# Mutating a nanobody against an LprI-like domain

The target was a protein containing a lysozyme inhibitor LprI-like N-terminal domain. The site lay on its helices, which presented a mixture of hydrophobic, polar and charged side chains to the binder, a nanobody (VHH) of 113 residues.

Target sequence: MKTMITLSIALGLAAAAASSATAQSQATMNANAAQELQRADRGLNSQYTTTMGRLSPASRTLLRTAQRTWISFRDQQCRFEASGVQGGSAYPMVHSTCLARLTTERTRQLRTLSQCQEGDLSCPR

Starting nanobody sequence: QVQLQESGGGLVQAGGSLRLSCAASGNILSRNLNGWYRQAPGKEREFVAAISPLGTTFYADSVKGRFTISRDNAKNTVYLQMNSLKPEDTAVYYCASGGTRYWGQGTQVTVSS

Modelled complex:
């Protein structure tokens, strides 16, 4: 019984060691992408607060609803964009990079809306 | 289909500078983190620097302040400017694209005392 188990373990150890070295390298890139997303999220949260501060209570309710829908869109869009690496070790990196990109674009959109001129018909109040 | 072409390695005296280039075929640099790793003889491959599609940069502590990663989107190329080189920086430098999915063949950097 014991002798047959030890032979299988020796072969598995060689493969695991090679996979571990590659996984360590990808883990670093995944962590870097997550850090970038955290920075993008902080930027959006700051801009959202600024933009909300310029709105009437009724318009704040509209933006809150739009923002919740946008978060769901962002999550679904980035699952789609990262689908080619679904279930792989690079998925967190690709997914977080997509999230950071869309989050930075949303921040720009909200900034523009907080800076519109009086008389612009598309200026939220 | 991604091909990575590295250039700029060589022999340099301690305190000197080199600029490595990594040209990619295809539009892989615009969507993912890309960067540089290095491997000295008898050591594991280690992270050096990365740059995101948004231009965010990341550095290993051992190279911060001496190395600068940058990207030229028009040329589809990532650069590593290496200043104040030390003998400890001697390694084969690898470009990686799509995180660690695609690798160049490596370029030797040798820093003499």
């Amino acid at each position: 019984m014991k002798t047959m188990i030890t032979l299988s373990i020796a072969l598995g150890l060689a493969a695991a060691a090679a996979s571990s070295a590659t996984a360590q390298s990808q883990a670093t890139m995944n962590a870097n992408a997550a850090q970038e997303l955290q920075r993008a999220d902080r930027g959006l949260n700051s801009q959202y607060t600024t933009t909300m501060g310029r709105l009437s209570p009724a318009s704040r309710t509209l933006l809150r609803t739009a923002q919740r829908t946008w978060i769901s869109f962002r999550d679904q869009q980035c699952r789609f964009e990262a689908s080619g690496v679904q279930g792989g070790s690079a998925y967190p990196m690709v997914h977080s990079t997509c999230l950071a990109r869309l989050t930075t674009e949303r921040t720009r959109q909200l900034r523009t809306l907080s800076q519109c001129q009086e008389g612009d018909l598309s200026c939220p109040r | 289909q991604v091909q990575l072409q590295e250039s700029g390695g060589g022999l340099v005296q301690a305190g000197g500078s080199l600029r490595l280039s990594c040209a990619a075929s295809g539009n892989i640099l615009s969507r993912n983190l890309n960067g540089w790793y290095r491997q000295a003889p008898g050591k594991e491959r280690e992270f050096v620097a990365a740059i995101s599609p948004l231009g965010t940069t990341f550095y290993a502590d051992s190279v911060k302040g001496r190395f600068t990663i940058s990207r030229d989107n028009a040329k589809n190329t990532v650069y590593l400017q290496m200043n104040s080189l030390k003998p400890e920086d001697t390694a084969v430098y690898y470009c990686a694209s799509g995180g660690t999915r695609y690798w160049g063949q490596g370029t030797q950097v040798t820093v003499s005392s």

All structures and outcomes here were computed rather than measured, and real binding may differ. Residues are numbered sequentially along each chain, without an antibody numbering scheme. Each variant was made from, and compared with, the best design at that point, called the parent sequence.

## R31G

Taken on its own, R31G was predicted to disfavor binding. In CDR1 of the binder, R31 had formed a salt bridge with target E81, while also lying near the like charge of target R101. The glycine variant could not be placed reliably on the target. Losing the salt bridge, or loosening the loop, may have outweighed any relief from repulsion.

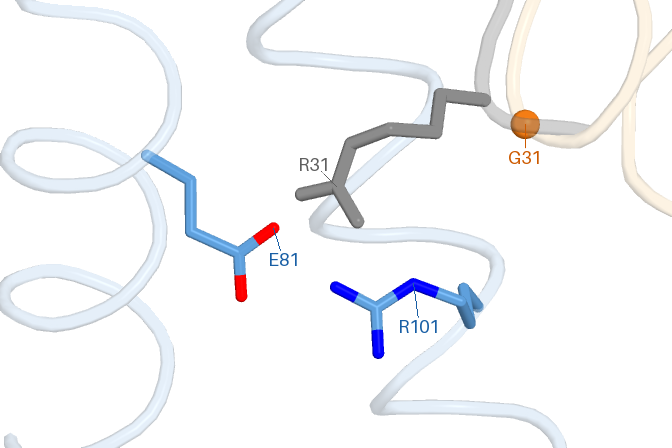
R31G laid onto the parent's pose near target E81 and R101, with the old side chain in gray, the new residue in orange and target residues in blue. Each close-up shows one of several predicted models, with close polar atoms joined by dashes; only those that persist from model to model count as bonds in the text.

## F58Y

The change F58Y loosened the binder's predicted hold on the target. The CDR2 phenylalanine had rested against target N32 and Q35, whereas the tyrosine variant had no dependable binding mode. Tyrosine adds only a hydroxyl group, which perhaps lacked room or a hydrogen-bonding partner.

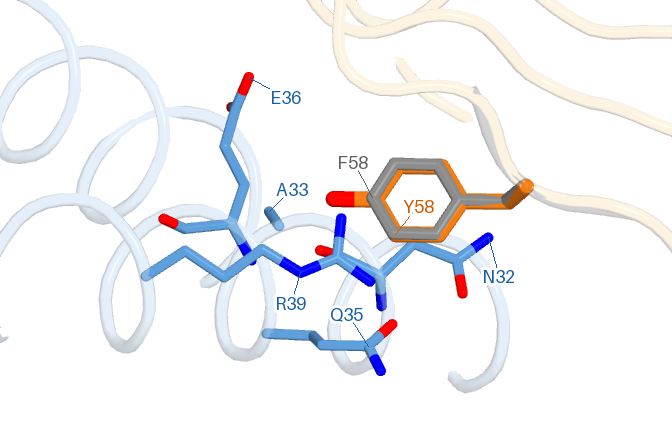
F58Y laid onto the parent's pose, with target N32, Q35, E36 and R39.

## S52G

With S52G in place, modelled binding was weaker than for the parent sequence. The hydroxyl of S52, in CDR2, had donated a hydrogen bond to target E36. Glycine has no side chain to offer the carboxylate, which may explain why the variant's position on the target became uncertain.

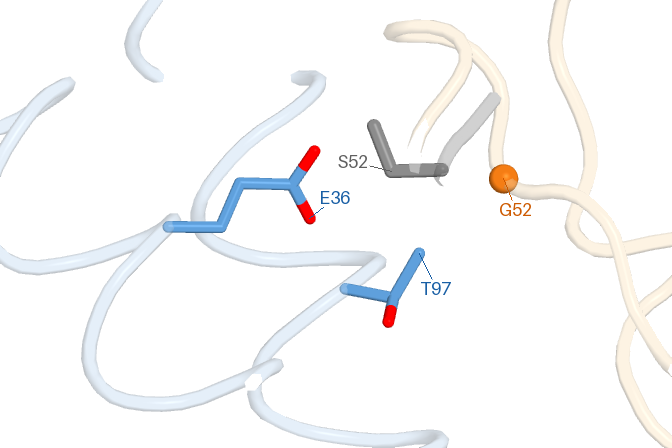
S52G with target E36 and T97.

## L54F

Per the model, L54F probably impaired recognition of the target. The CDR2 leucine had nestled among target E36, A100, R101 and T104. No trustworthy complex emerged with phenylalanine, whose broad, rigid ring may have fitted this space poorly.

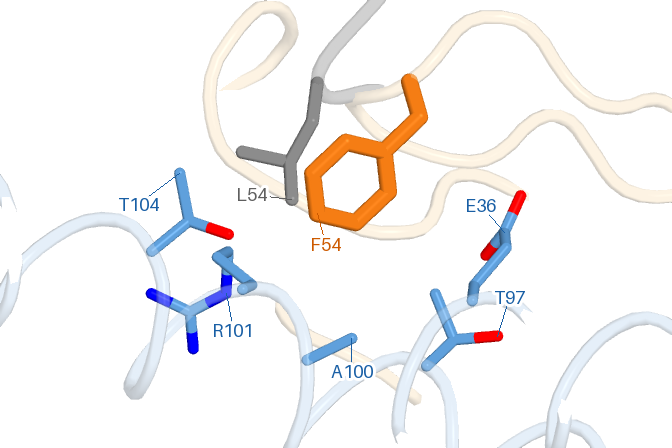
L54F among target E36, T97, A100, R101 and T104.

## N32F

The binder bearing N32F was expected to engage the target less tightly than the parent sequence did. Binder N32, in CDR1, had leaned on target M93. An aromatic ring is often a good partner for methionine, but this variant found no convincing orientation, suggesting that the ring's size or shape was unsuitable.

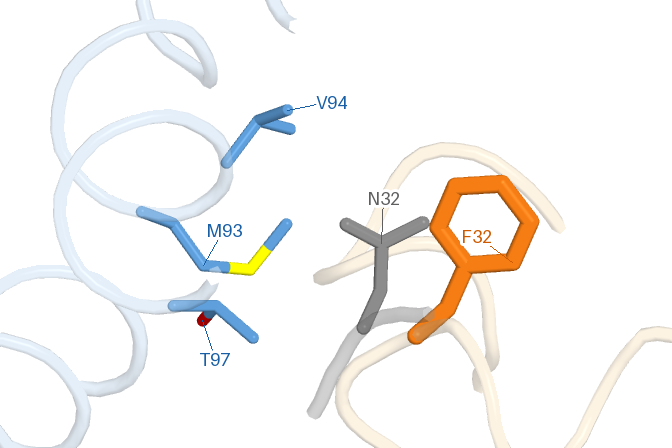
N32F laid onto the parent's pose, beside target M93, V94 and T97.

## T56S

According to the prediction, T56S made the binder about as good at holding the target as before. In CDR2, threonine and serine both touched target E36 and formed a hydrogen bond to it. Their shared hydroxyl therefore seemed more relevant than the methyl group of threonine. The parent sequence retained T56.

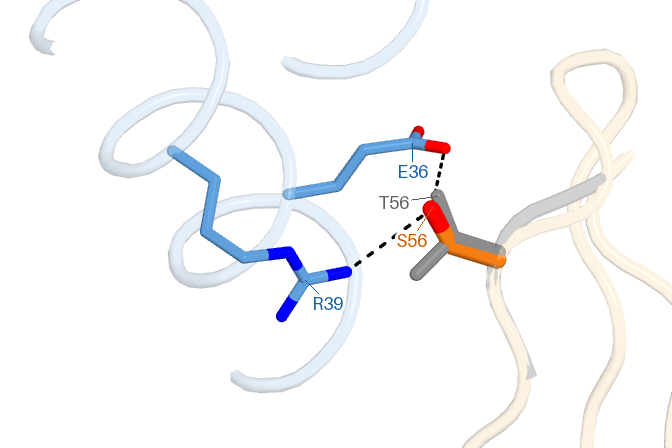
T56S with target E36 and R39.

## N32I

On its own, N32I strongly favored predicted binding. Where the binder's asparagine had reached only target M93, isoleucine also lay against V94 and T97. A branched aliphatic side chain plausibly suited this largely nonpolar patch better than either a polar amide or the bulkier phenylalanine. This variant became the parent sequence.

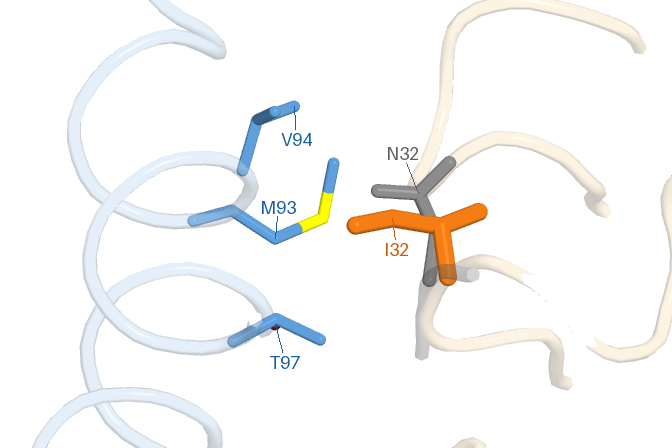
N32I beside target M93, V94 and T97.

## T57L

The mutation T57L made the computed hold on the target far looser. Binder T57, in CDR2, had made no persistent contact with the target, yet the leucine variant could not be positioned with confidence. The contacts did not explain this result, although an effect on the shape of CDR2 was possible.

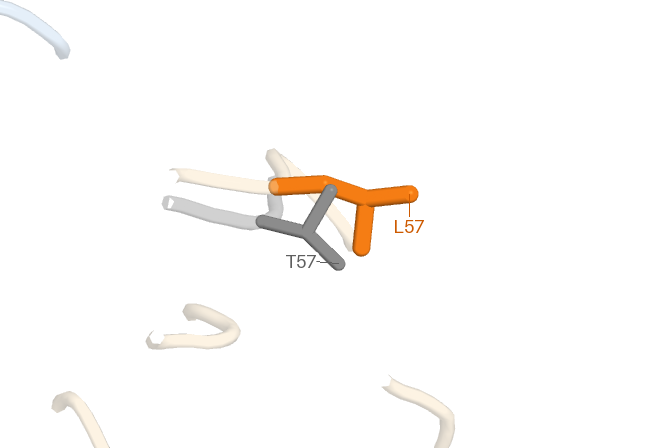
T57L, with no target residue close enough to be drawn.

## F58N

With F58N in place, predicted binding was much weaker than for the parent sequence. The binder lost the ring that had covered target N32 and Q35, and its placement became unreliable. Asparagine could in principle pair with these amides, but a broad nonpolar surface apparently served better than a small polar group.

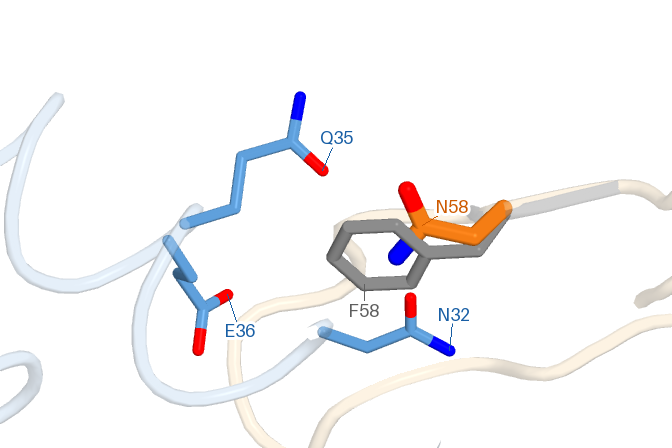
F58N laid onto the parent's pose, with target N32, Q35 and E36.

## L54V

In the model, L54V probably impaired recognition severely. Binder L54 had contacted target E36, A100 and R101, and the valine variant had no well-defined binding mode. Valine is shorter and branches closer to the backbone, so it may have fallen short of these residues. Together with L54F, this suggested that hydrophobicity alone was insufficient.

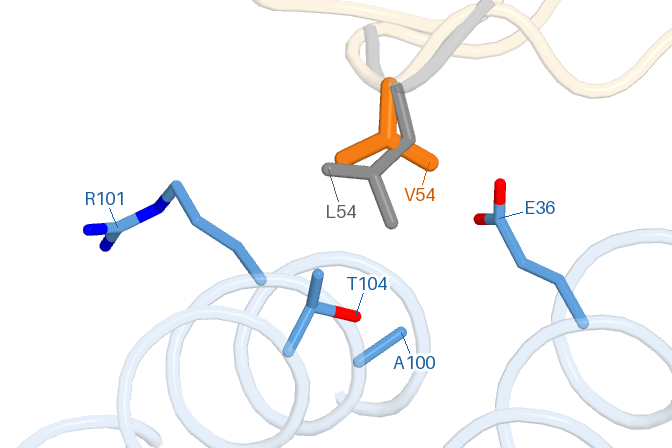
L54V laid onto the parent's pose, among target E36, A100, R101 and T104.

## G99S

The binder bearing G99S was predicted to engage the target far less tightly than the parent sequence did. G99, in CDR3, had only grazed target Q26, M29 and M93. Even a small serine left the complex uncertain. There may have been no room for a side chain, or the loop may have needed a backbone conformation peculiar to glycine.

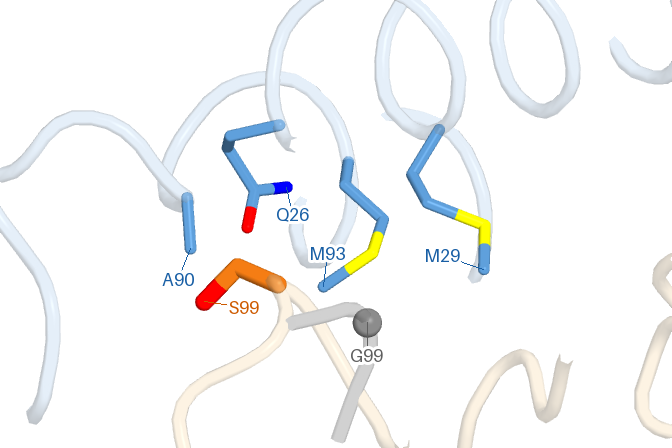
G99S laid onto the parent's pose, near target Q26, M29, A90 and M93.

## G99E

According to the prediction, G99E made the binder much worse at holding the target. The light contact of glycine with target Q26, M29 and M93 gave way to no credible arrangement. Glutamate brought a charge toward the methionines, but since neutral serine had also fared badly, crowding or backbone strain was the simpler inference.

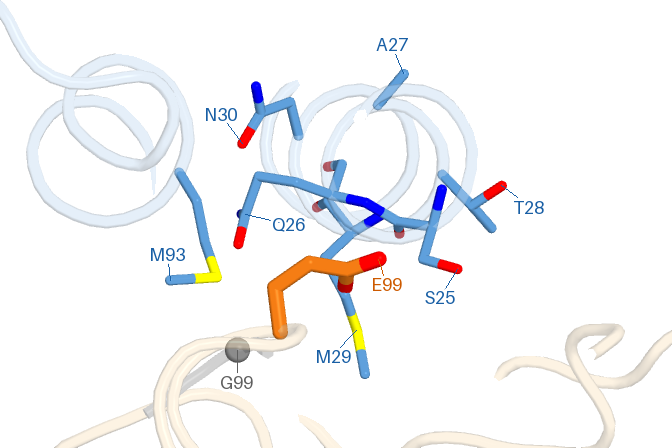
G99E laid onto the parent's pose, near target S25, Q26, M29 and M93.

## L33W

Taken alone, L33W appeared in the model to favor binding greatly. The CDR1 leucine had touched target M29, N32 and M93. Tryptophan kept those contacts, extended to A33 and E36, and formed a hydrogen bond to T97. The indole probably suited this spot because it combines a wide nonpolar face with an NH donor.

The interface also shifted elsewhere. Binder F58 gained contact with target E36 and R39, while binder I32 lost its contacts with M93, V94 and T97. This variant, carrying N32I/L33W, became the parent sequence.

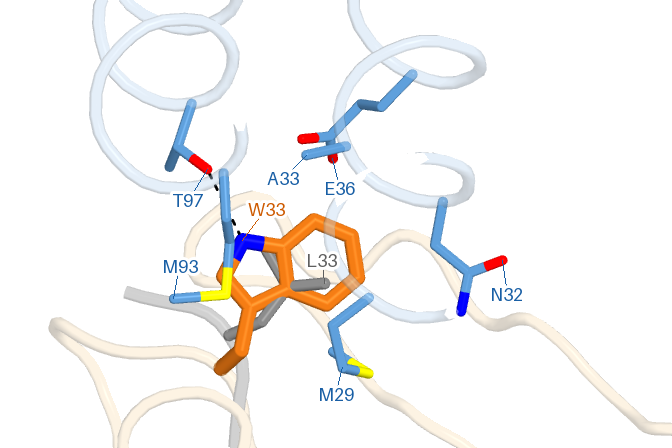
L33W among target M29, N32, A33, E36, M93 and T97.

## W33Q

The change W33Q loosened the predicted hold on the target. Glutamine still touched target M29 and N32, forming hydrogen bonds to N32 and the backbone of M29, but it lost A33, E36, M93 and the bond to T97.

Elsewhere, binder Y37 gained a hydrogen bond to the backbone of target S25, and the backbone of binder G99 gained one to target Q26. Binder A50, however, parted from M29, and F58 from E36 and R39. The new polar bonds apparently could not replace the surface that tryptophan had buried.

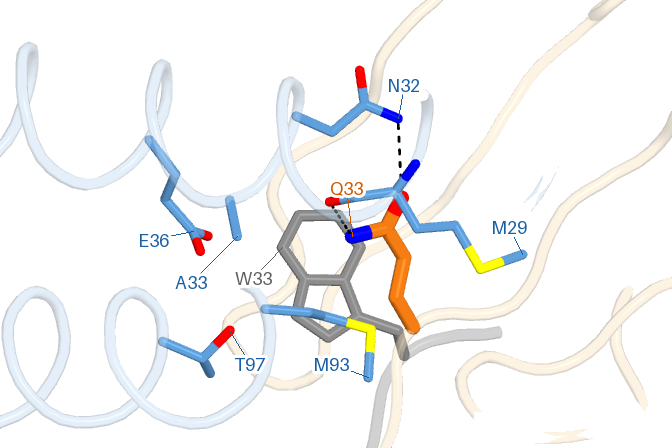
W33Q among target M29, N32, A33, E36, M93 and T97.

## G99V

With G99V in place, computed binding was far weaker than for the parent sequence. The binder's glycine had brushed target M29 and M93, which might seem good neighbors for valine, but the variant could not be placed reliably. Polar, charged and nonpolar replacements had now all fared badly, pointing to a need for glycine itself.

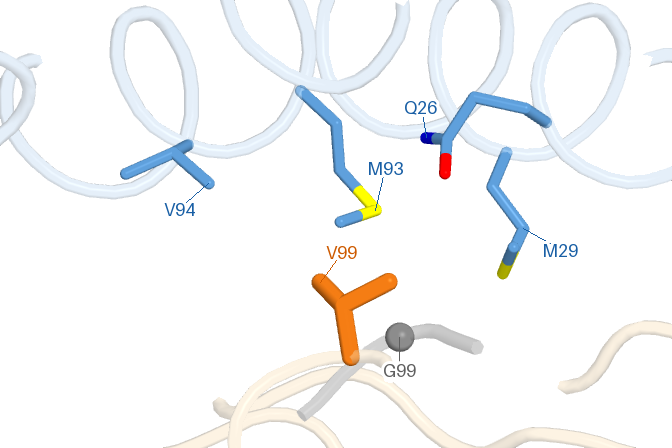
G99V near target Q26, M29, M93 and V94.

## F58I

Per the model, F58I probably impaired recognition of the target. The binder's phenylalanine had spanned target N32, Q35, E36 and R39, whereas isoleucine sat against T28, M29 and N32.

Binder R31 regained its salt bridge with target E81, along with its proximity to R101, and binder Y37 formed a hydrogen bond to S25. Meanwhile, binder F47 left target T28, and binder T100 lost its contact with S25 and its hydrogen bond to Q26. The flat ring may have supported a seating that the smaller, branched side chain could not maintain.

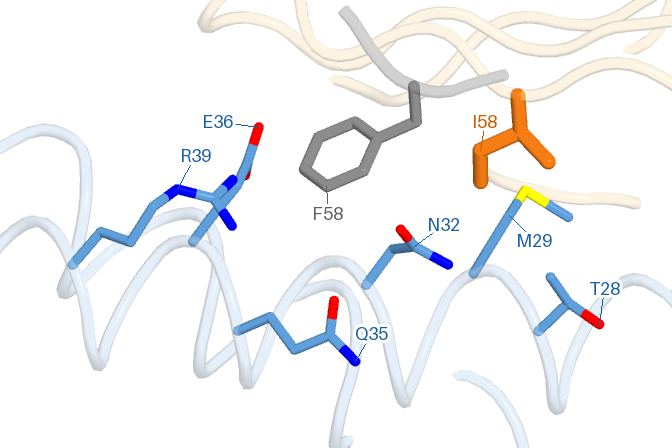
F58I with target T28, M29, N32, Q35, E36 and R39.

## L54F with N32I/L33W present

The binder bearing L54F was expected to engage the target far less tightly than the parent sequence did. Leucine had still occupied the space beside target E36, A100 and R101, and phenylalanine again gave no dependable complex. The CDR1 mutations had apparently not made this CDR2 position more tolerant of a ring.

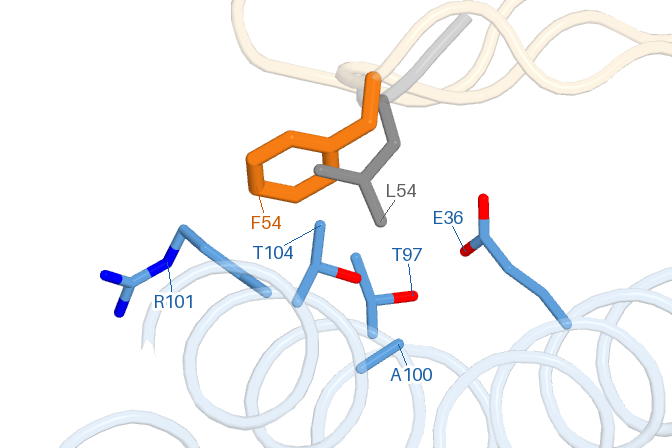
L54F laid onto the parent's pose, among target E36, T97, A100, R101 and T104.

## S52E

According to the prediction, S52E made the binder much worse at holding the target. The serine hydroxyl that bonded to target E36 was replaced by a longer, negatively charged side chain, and the binding mode became uncertain. Repulsion from E36 was plausible, and both this variant and S52G had removed the same hydrogen bond donor.

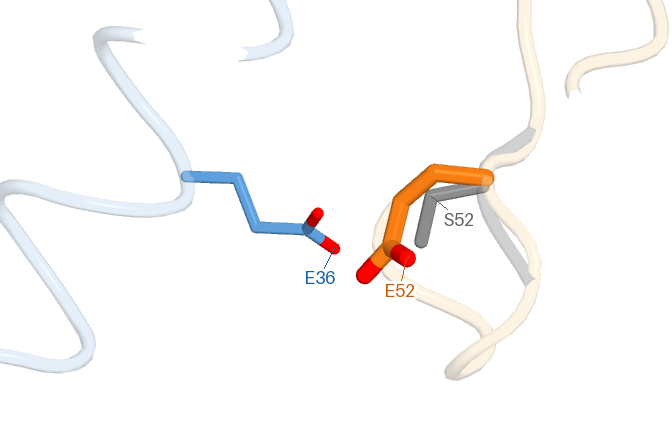
S52E laid onto the parent's pose, beside target E36.

## What the target wants from a binder

The best design carried N32I/L33W. Its interface was modelled with confidence, and it was predicted to bind far better than the starting nanobody.

Final nanobody sequence: QVQLQESGGGLVQAGGSLRLSCAASGNILSRIWNGWYRQAPGKEREFVAAISPLGTTFYADSVKGRFTISRDNAKNTVYLQMNSLKPEDTAVYYCASGGTRYWGQGTQVTVSS

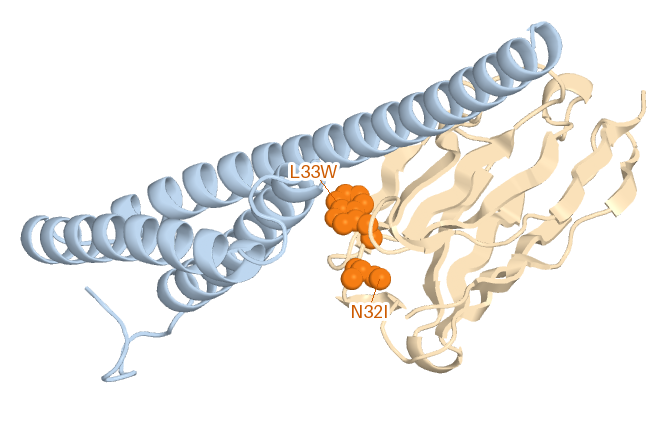
The final complex, with the target in pale blue, the binder in pale orange and the side chains that differ from the start as orange spheres.

The predictions favored tryptophan at binder position 33, covering target M29, N32, A33, E36 and M93 and bonding to T97. They favored isoleucine over asparagine or phenylalanine at binder position 32, although its direct contacts disappeared once W33 was present, leaving its final role uncertain.

In CDR2, the predictions favored small hydroxyl donors facing target E36: serine at 52, and threonine or serine at 56. Leucine suited position 54, beside target A100 and R101, better than valine or phenylalanine did. Phenylalanine suited position 58, along target N32, Q35, E36 and R39, better than tyrosine, asparagine or isoleucine did.

The remaining contacts came from binder positions that were not varied. Framework Y37 and F47 met target S25 and T28, A50 and P53 met target M29 and T97, and T100 in CDR3 touched target S25 and bonded to Q26.

The predictions argued against a negative charge at binder position 52, a side chain at 99, glycine at 31 and leucine at 57. Overall, they favored closely fitting nonpolar side chains along the target's helices, with hydrogen bond donors for E36 and T97.